# A nanobody against the helical face of BetI

The site on BetI, a bacterial HTH-type transcriptional regulator, posed a mixed chemical problem. Its helices displayed arginines, histidines and glutamates beside hydrophobic patches, so a binder had to cover the nonpolar surface without stranding nearby charges. All structures and binding effects here came from computation rather than measurement.

Target sequence: MPKRGMQPIRRHELVVAAVQAIHERGLNGVTMGDIAKRAGVSPALAHHYFGSKDELLSATMRHLLGEFALAARRRLAEAGDPRGRVDAILEACFAPEQFSPAVISAWLAFYMQSIHDTAAARLLAIYLKRLEANLRHDLRPLVGDGAPALARGIAAMIDGLWLHAALPTLHRSPGEALGILRDYVDGRLAVART

Starting nanobody: QVQLVETGGGLVQAGGSLRLSCATSGFDIEFLFLGWYRQAPGKERELVASIDDDGFTDYADSVKGRFTISRDNAKNTISLEMNSLKPDDTAVYYCNILGVLFEGQENWGQGTQVTVSS

Modelled complex:
Amino acid sequence: MPKRGMQPIRRHELVVAAVQAIHERGLNGVTMGDIAKRAGVSPALAHHYFGSKDELLSATMRHLLGEFALAARRRLAEAGDPRGRVDAILEACFAPEQFSPAVISAWLAFYMQSIHDTAAARLLAIYLKRLEANLRHDLRPLVGDGAPALARGIAAMIDGLWLHAALPTLHRSPGEALGILRDYVDGRLAVART
Amino acid sequence: QVQLVETGGGLVQAGGSLRLSCATSGFDIEFLFLGWYRQAPGKERELVASIDDDGFTDYADSVKGRFTISRDNAKNTISLEMNSLKPDDTAVYYCNILGVLFEGQENWGQGTQVTVSS
Repeated sequence: MPKRGMQPIRRHELVVAAVQAIHERGLNGVTMGDIAKRAGVSPALAHHYFGSKDELLSATMRHLLGEFALAARRRLAEAGDPRGRVDAILEACFAPEQFSPAVISAWLAFYMQSIHDTAAARLLAIYLKRLEANLRHDLRPLVGDGAPALARGIAAMIDGLWLHAALPTLHRSPGEALGILRDYVDGRLAVART
Repeated sequence: QVQLVETGGGLVQAGGSLRLSCATSGFDIEFLFLGWYRQAPGKERELVASIDDDGFTDYADSVKGRFTISRDNAKNTISLEMNSLKPDDTAVYYCNILGVLFEGQENWGQGTQVTVSS
């Protein structure tokens, strides 16, 4: 019986190690060997589980999306009305867990990978579609037929403001980003009522 | 509400079979790694089976060949088929998410009791 690696968490451990290794070496610098070493397994065993670095990175991206979606759903479940559910979505996007160095690196790698990798591009499209749909759902009672365009605009602002808060050289905070987004939403709601 | 609810436990004789089910609600399991854990009296909770988002499975040595984990993303359910049950399998069984980026410890349901009599 082999003594190497813990059976039920080997693929999970490789995904965890990939996030850490991307943070340390960058997406282009990281190798399957680096990831395997961090996970405490041989490169051959890592290749058995994922076949390639690209497959492991794709699995990592899917896990990032799933955990983000779960975090958002928890906040949405606590909101009492459509305006509060919009705030819940914004708060999920700018929650402290979205700004650990490992998570920032994973999101940036996800965006970079999606430029040239069809599987990553498909995952990005799913993410954006779900974000816009959730925003549109809660915006529709507030602004009516203007909800699709407003949702798309808010989704784009989330990406830009997140990037500014994630890059240390810009000295922006998640709290500042939330303030800007809330003010924008409130302003758009005020215009819709006039 | 975000919830995981375990069902299907019970009393069986050694050598018997049970099928556990985990109904998830309030979130989509599509991209998540999931697992079945168990906790015997006086012992720490241990992971006995896991399934990734692509359907790849792993098992603890103590249950390998006897337990089968599966998932149905369309129904938001995870299942554990347990065959050839032994008294040592007696425990409360839980399903949960195997977190990578965010902590998943707050997802624990009440579990379902499995008791295997000799």

Numbering ran sequentially along each chain, without an antibody scheme. Substitutions were always in the binder, and each trial was made from and compared with the incumbent, the best design up to then.

## CDR3 and the central helices

Trial 1 combined D54->V, L98->I and E103->S, and the modelled interface improved greatly. In CDR3, E103 had lacked a lasting contact, whereas S103 hydrogen-bonded to target E67 through side chain and backbone. Replacing an acid near another acid with a hydrogen-bond donor plausibly helped, though no substitution was isolated. The gain came despite V54 giving up CDR2 salt bridges to target R11 and R62, and I98 losing backbone bonds to target H12 and H63 while still resting against H12. All three were carried forward.

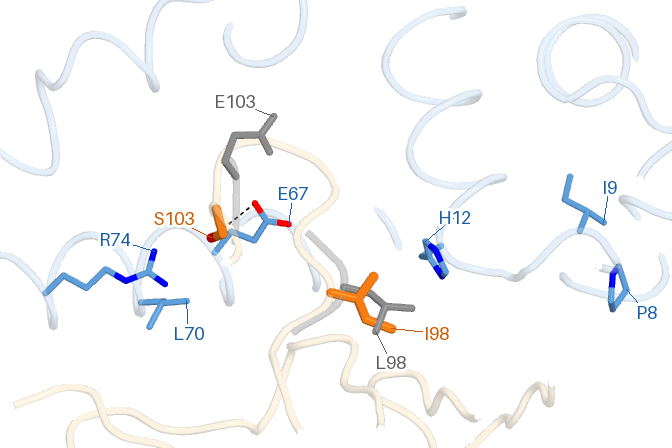
L98->I and E103->S near target H12 and E67, with old side chains gray, new ones orange and target residues blue. In every panel, a dashed line is a polar contact in that particular model; the discussion ignores those that don't recur across predictions.

Trial 2, G26->Y with I98->S, ranked far worse. The backbone of G26, in CDR1, had bonded to target R73, and I98 had covered H12. The variant could not be placed reliably, so crowding by tyrosine and lost nonpolar bulk at 98 remained conjectures.

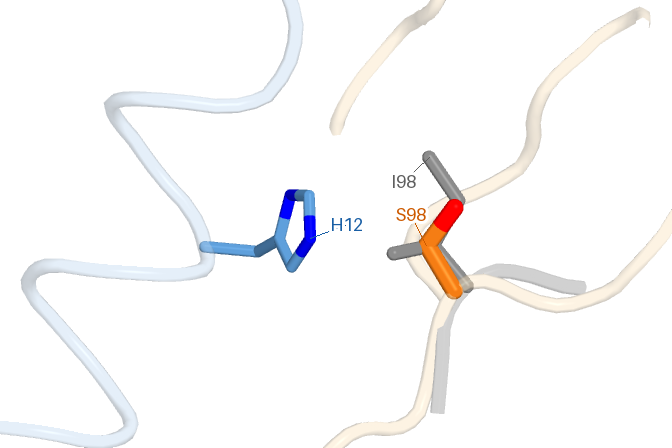
I98->S beside target H12.

With I98->H and G104->E in trial 3, the nanobody was much less likely to bind, by the model. A polar ring replaced the aliphatic contact with target H12, and an acid replaced a glycine that grazed target R74. No dependable pose emerged to separate their effects.

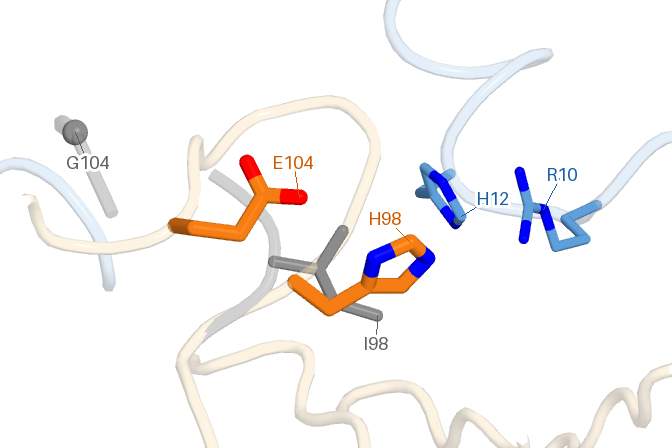
I98->H and G104->E, overlaid on the earlier pose, with target R10 and H12.

Trial 4 paired V100->L with G104->K and ranked better. L100 lay against target E67, giving up valine's backbone bond to it and contacts with H12, V16 and H63, while binder L101 picked up target V16. K104 bonded to target R74 through its backbone, and binder E106 gained a salt bridge to that arginine. The benefit may therefore have come from a resettled loop rather than lysine's charge. This design became the incumbent.

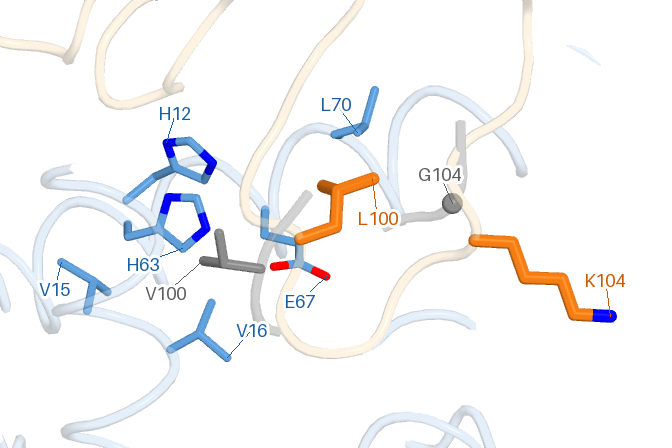
V100->L and G104->K with target H12, V16, H63 and E67.

In trial 5, S50->N and L100->R made the modelled interface deteriorate sharply. N50, in CDR2, lost serine's faint contact with target R10. R100 formed a salt bridge with target E67 but also approached the like charge of R74, and binder F102 and S103 lost their backbone bonds to E67. The new ion pair apparently did not repay those costs.

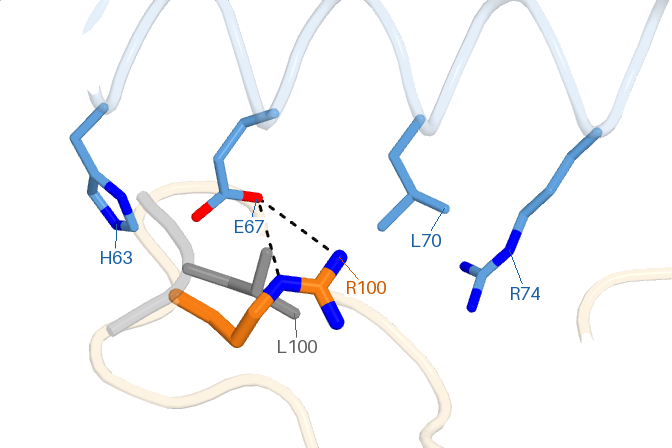
L100->R with target E67 and R74.

## The target's N-terminal region and the flanking contacts

Trial 6 introduced D28->S, F56->N and Q105->G, and ranked far worse. The CDR2 ring of F56 had lain against target R11, a useful partner for an aromatic face, whereas asparagine only brushed P8 and R11. Position 28 stayed out of contact. G105 skimmed target R74, and binder E106 lost its salt bridge there.

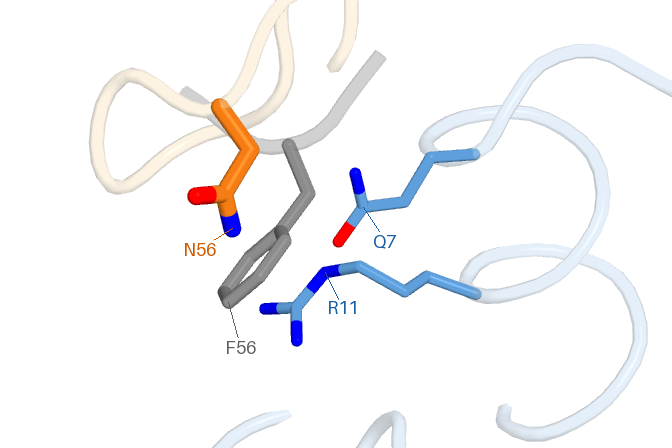
F56->N near target Q7 and R11.

Trial 7 made F33->L and F56->N, leaving the design far less likely to bind, by the model. In CDR1, F33 had spanned target H12 and V15; leucine kept H12 but traded V15 for P8 and I9. N56 touched target M6 instead of R11. The smaller side chains seemed to cover this helix less well.

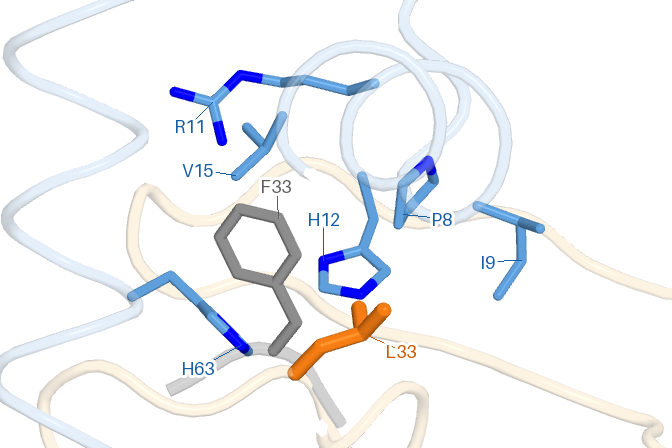
F33->L with target P8, I9, H12 and V15.

F31->Q, I97->M and S103->R followed in trial 8, and the modelled interface deteriorated severely. F31 had sat among target R62, L65 and L123, I97 against L70, and S103 beside E67. Hydrophobic contacts and hydrogen bonds were disturbed together, and no trustworthy pose showed which mattered.

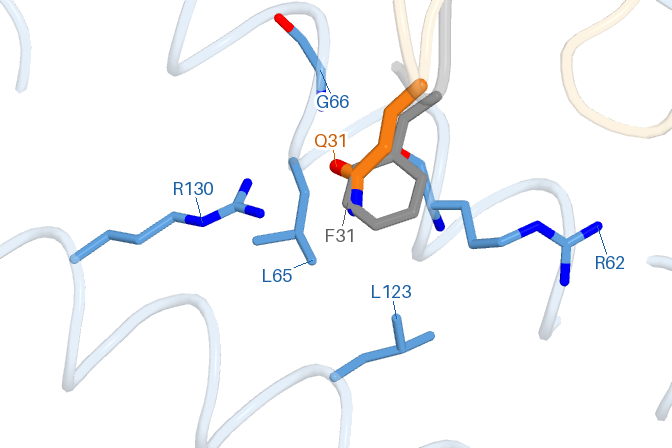
F31->Q, overlaid on the earlier pose, with target R62, L65 and L123.

Trial 9, D28->S with Q105->G, probably ranked worse. Neither original side chain held the target, yet the salt bridge from binder E106 to target R74 disappeared again, perhaps because glycine loosened the loop. Trial 6 differed only by F56->N, so its much larger decline suggested that the ring mattered.

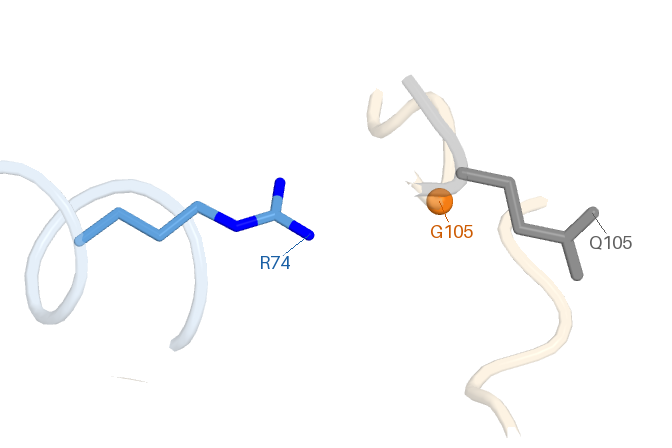
Q105->G near target R74.

The modelled interface deteriorated in trial 10, with L32->F and E106->I. The larger F32 extended from target G66 to E67 and L70. I106 also moved to L70, abandoning the R74 salt bridge, while binder I97 lost its L70 contact. Added hydrophobic bulk seemed to displace existing interactions.

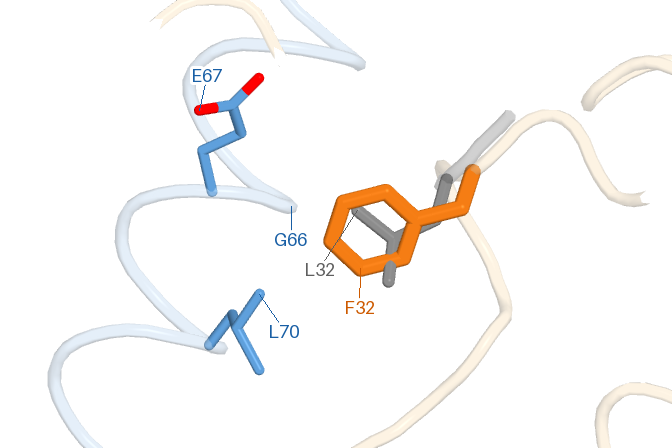
L32->F with target G66, E67 and L70.

Trial 11 tested D58->L and N107->R and ranked much worse. D58 had touched target R10 and hydrogen-bonded to Y49, while N107 had bonded to R74. Leucine could not make such a bond, and arginine may have been repelled by R74. The pose shifted, leaving L58 against target L70 and R107 without a partner.

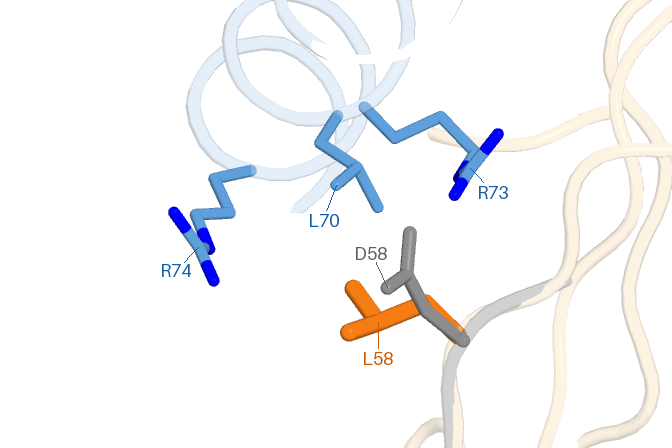
D58->L with target L70, R73 and R74, the old binder overlaid on the new pose.

Trial 12 combined D28->S, F33->L and Q105->G, and was less likely to bind, by the model. L33 again exchanged target V15 for P8, and the E106 bridge to target R74 was again absent. The decline was clearer than in trial 9, which lacked only F33->L, hinting that phenylalanine fitted better.

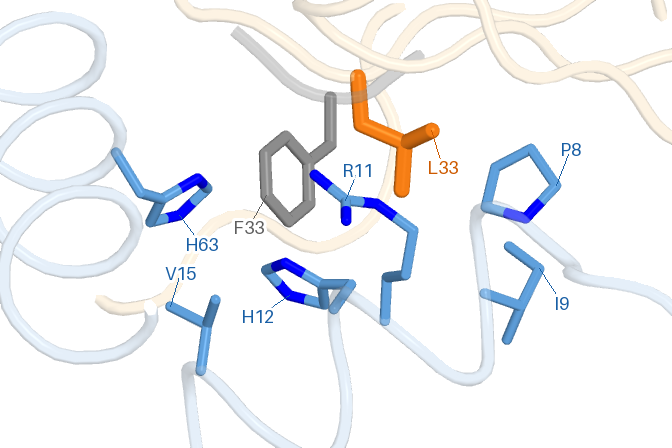
F33->L with target P8, R11, H12 and V15.

## The CDR3 tip and the CDR1 and CDR2 side

Trial 13, L100->V with L101->N, ranked far worse. L101 had nestled against target V16, V19 and H63, with its backbone bonded to E67. The nanobody now docked elsewhere, with N101 at target G80 and V100 grazing R85. Valine at 100 had supported the original pose before, so the likelier cause was a polar amide replacing a hydrophobic anchor.

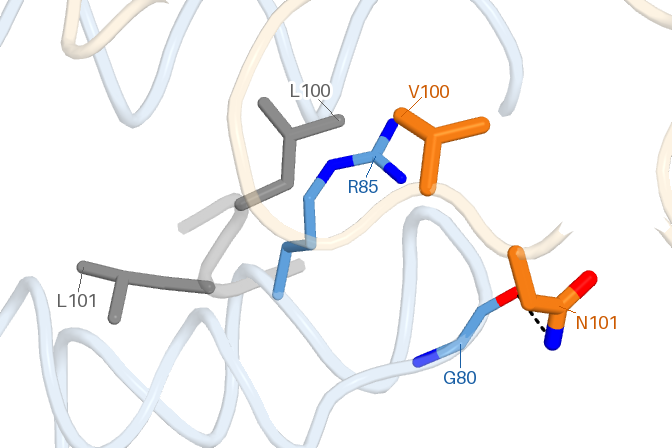
L100->V and L101->N with target G80 and R85, the old binder overlaid on the new pose.

D52->E and K104->E, in trial 14, made binding much less likely, by the model. D52 had formed a salt bridge with target R11, and the K104 backbone had bonded to R74. No reliable pose was found. Glutamate's extra length might have spoiled the bridge, but glutamate at 104 had also accompanied the decline in trial 3.

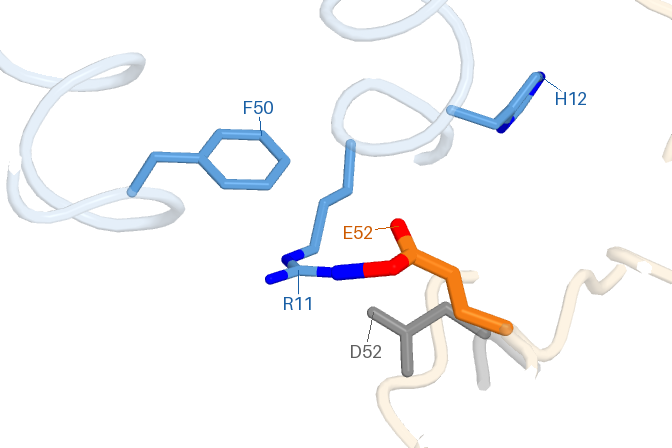
D52->E near target R11, H12 and F50.

Trial 15 brought V54->W and I98->Q, and the modelled interface deteriorated greatly. Tryptophan added bulk where valine had only skirted target R11 and R62, and glutamine replaced the nonpolar contact with H12. As with the other polar replacements at 98, the binding position became uncertain, although each had come with another substitution.

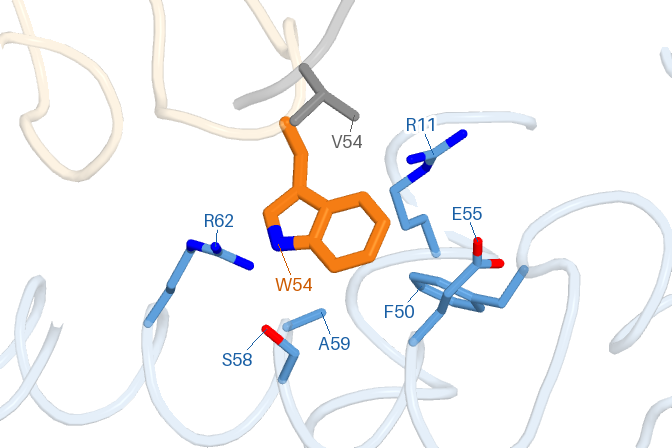
V54->W near target R11, F50 and R62.

In trial 16, F31->Q and G99->H ranked far worse. Glutamine again removed the ring from target L65 and L123. Histidine put a side chain where the glycine backbone had bonded to target H63, possibly crowding it. The model could not settle on a pose.

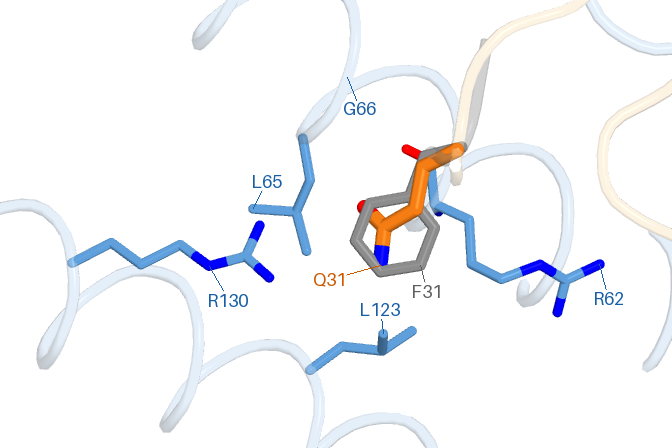
F31->Q, overlaid on the earlier pose, with target R62, L65 and L123.

Trial 17 joined D52->Y, D58->W and L100->N, and the design was far less likely to bind, by the model. Large rings replaced the acids facing target R10, R11 and Y49, and an amide replaced the leucine against E67. Lost charge complementarity was plausible, but no credible pose confirmed it.

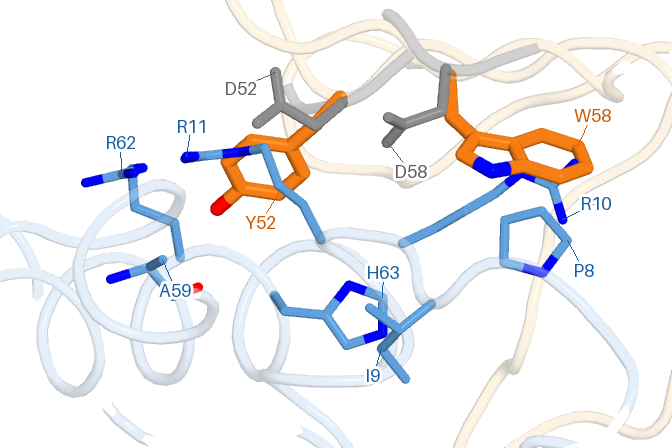
D52->Y and D58->W, overlaid on the earlier pose, with target R10, R11 and R62.

With D52->F, L100->Y and F102->L, trial 18 ranked much worse. F52 left the target R11 salt bridge for A59, R62 and H63, although binder D58 took up R11. Y100 reached target H12 and V16, while binder L101 lost V16. L102 kept target E67 and E97 but no longer reached Q98 or V103. The new aromatic contacts apparently did not offset these losses.

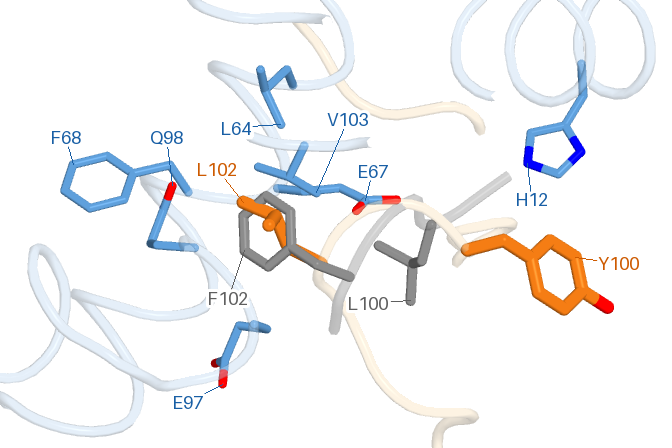
L100->Y and F102->L with target H12, E67, E97, Q98 and V103.

## What the predictions favored

The best design was that of trial 4, carrying D54->V, L98->I, V100->L, E103->S and G104->K. It ranked far better than the start, with a moderately confident predicted interface.

Final nanobody: QVQLVETGGGLVQAGGSLRLSCATSGFDIEFLFLGWYRQAPGKERELVASIDDVGFTDYADSVKGRFTISRDNAKNTISLEMNSLKPDDTAVYYCNIIGLLFSKQENWGQGTQVTVSS

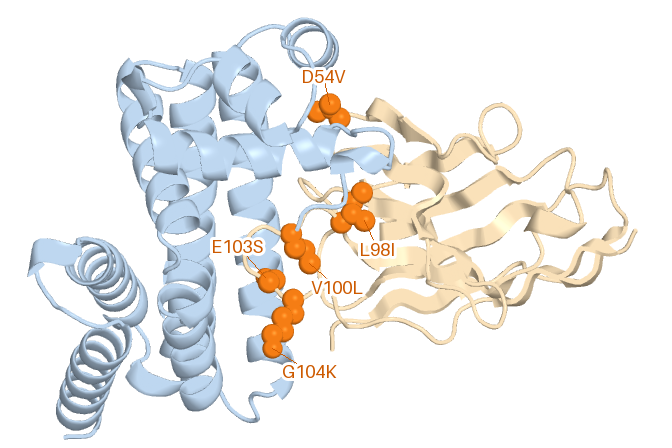
The final complex, with the target pale blue, the binder pale orange and side chains that differ from the start as orange spheres.

Because substitutions came in groups, these preferences were inferences. The predictions favored a CDR3 with aliphatic residues at 98, 100 and 101 against target H12, E67 and the V16/V19 patch, respectively. They also favored glycine at 99, phenylalanine at 102 and serine at 103, with the backbone of 101–103 hydrogen-bonded to target E67.

Around that core, they favored aromatic rings at binder 31, 33 and 56, covering target L65/L123, H12/V15 and R11. Short acids suited binder 52 and 58, facing target R11 and R10/Y49, while E106 and N107 suited target R74.

The predictions argued against polar replacements for the hydrophobic anchors, glutamate at 104, arginine near target R74, and bulky residues in place of paired acids. Keeping the CDR3 backbone seated along E67 appeared to matter more than adding a salt bridge or a larger ring.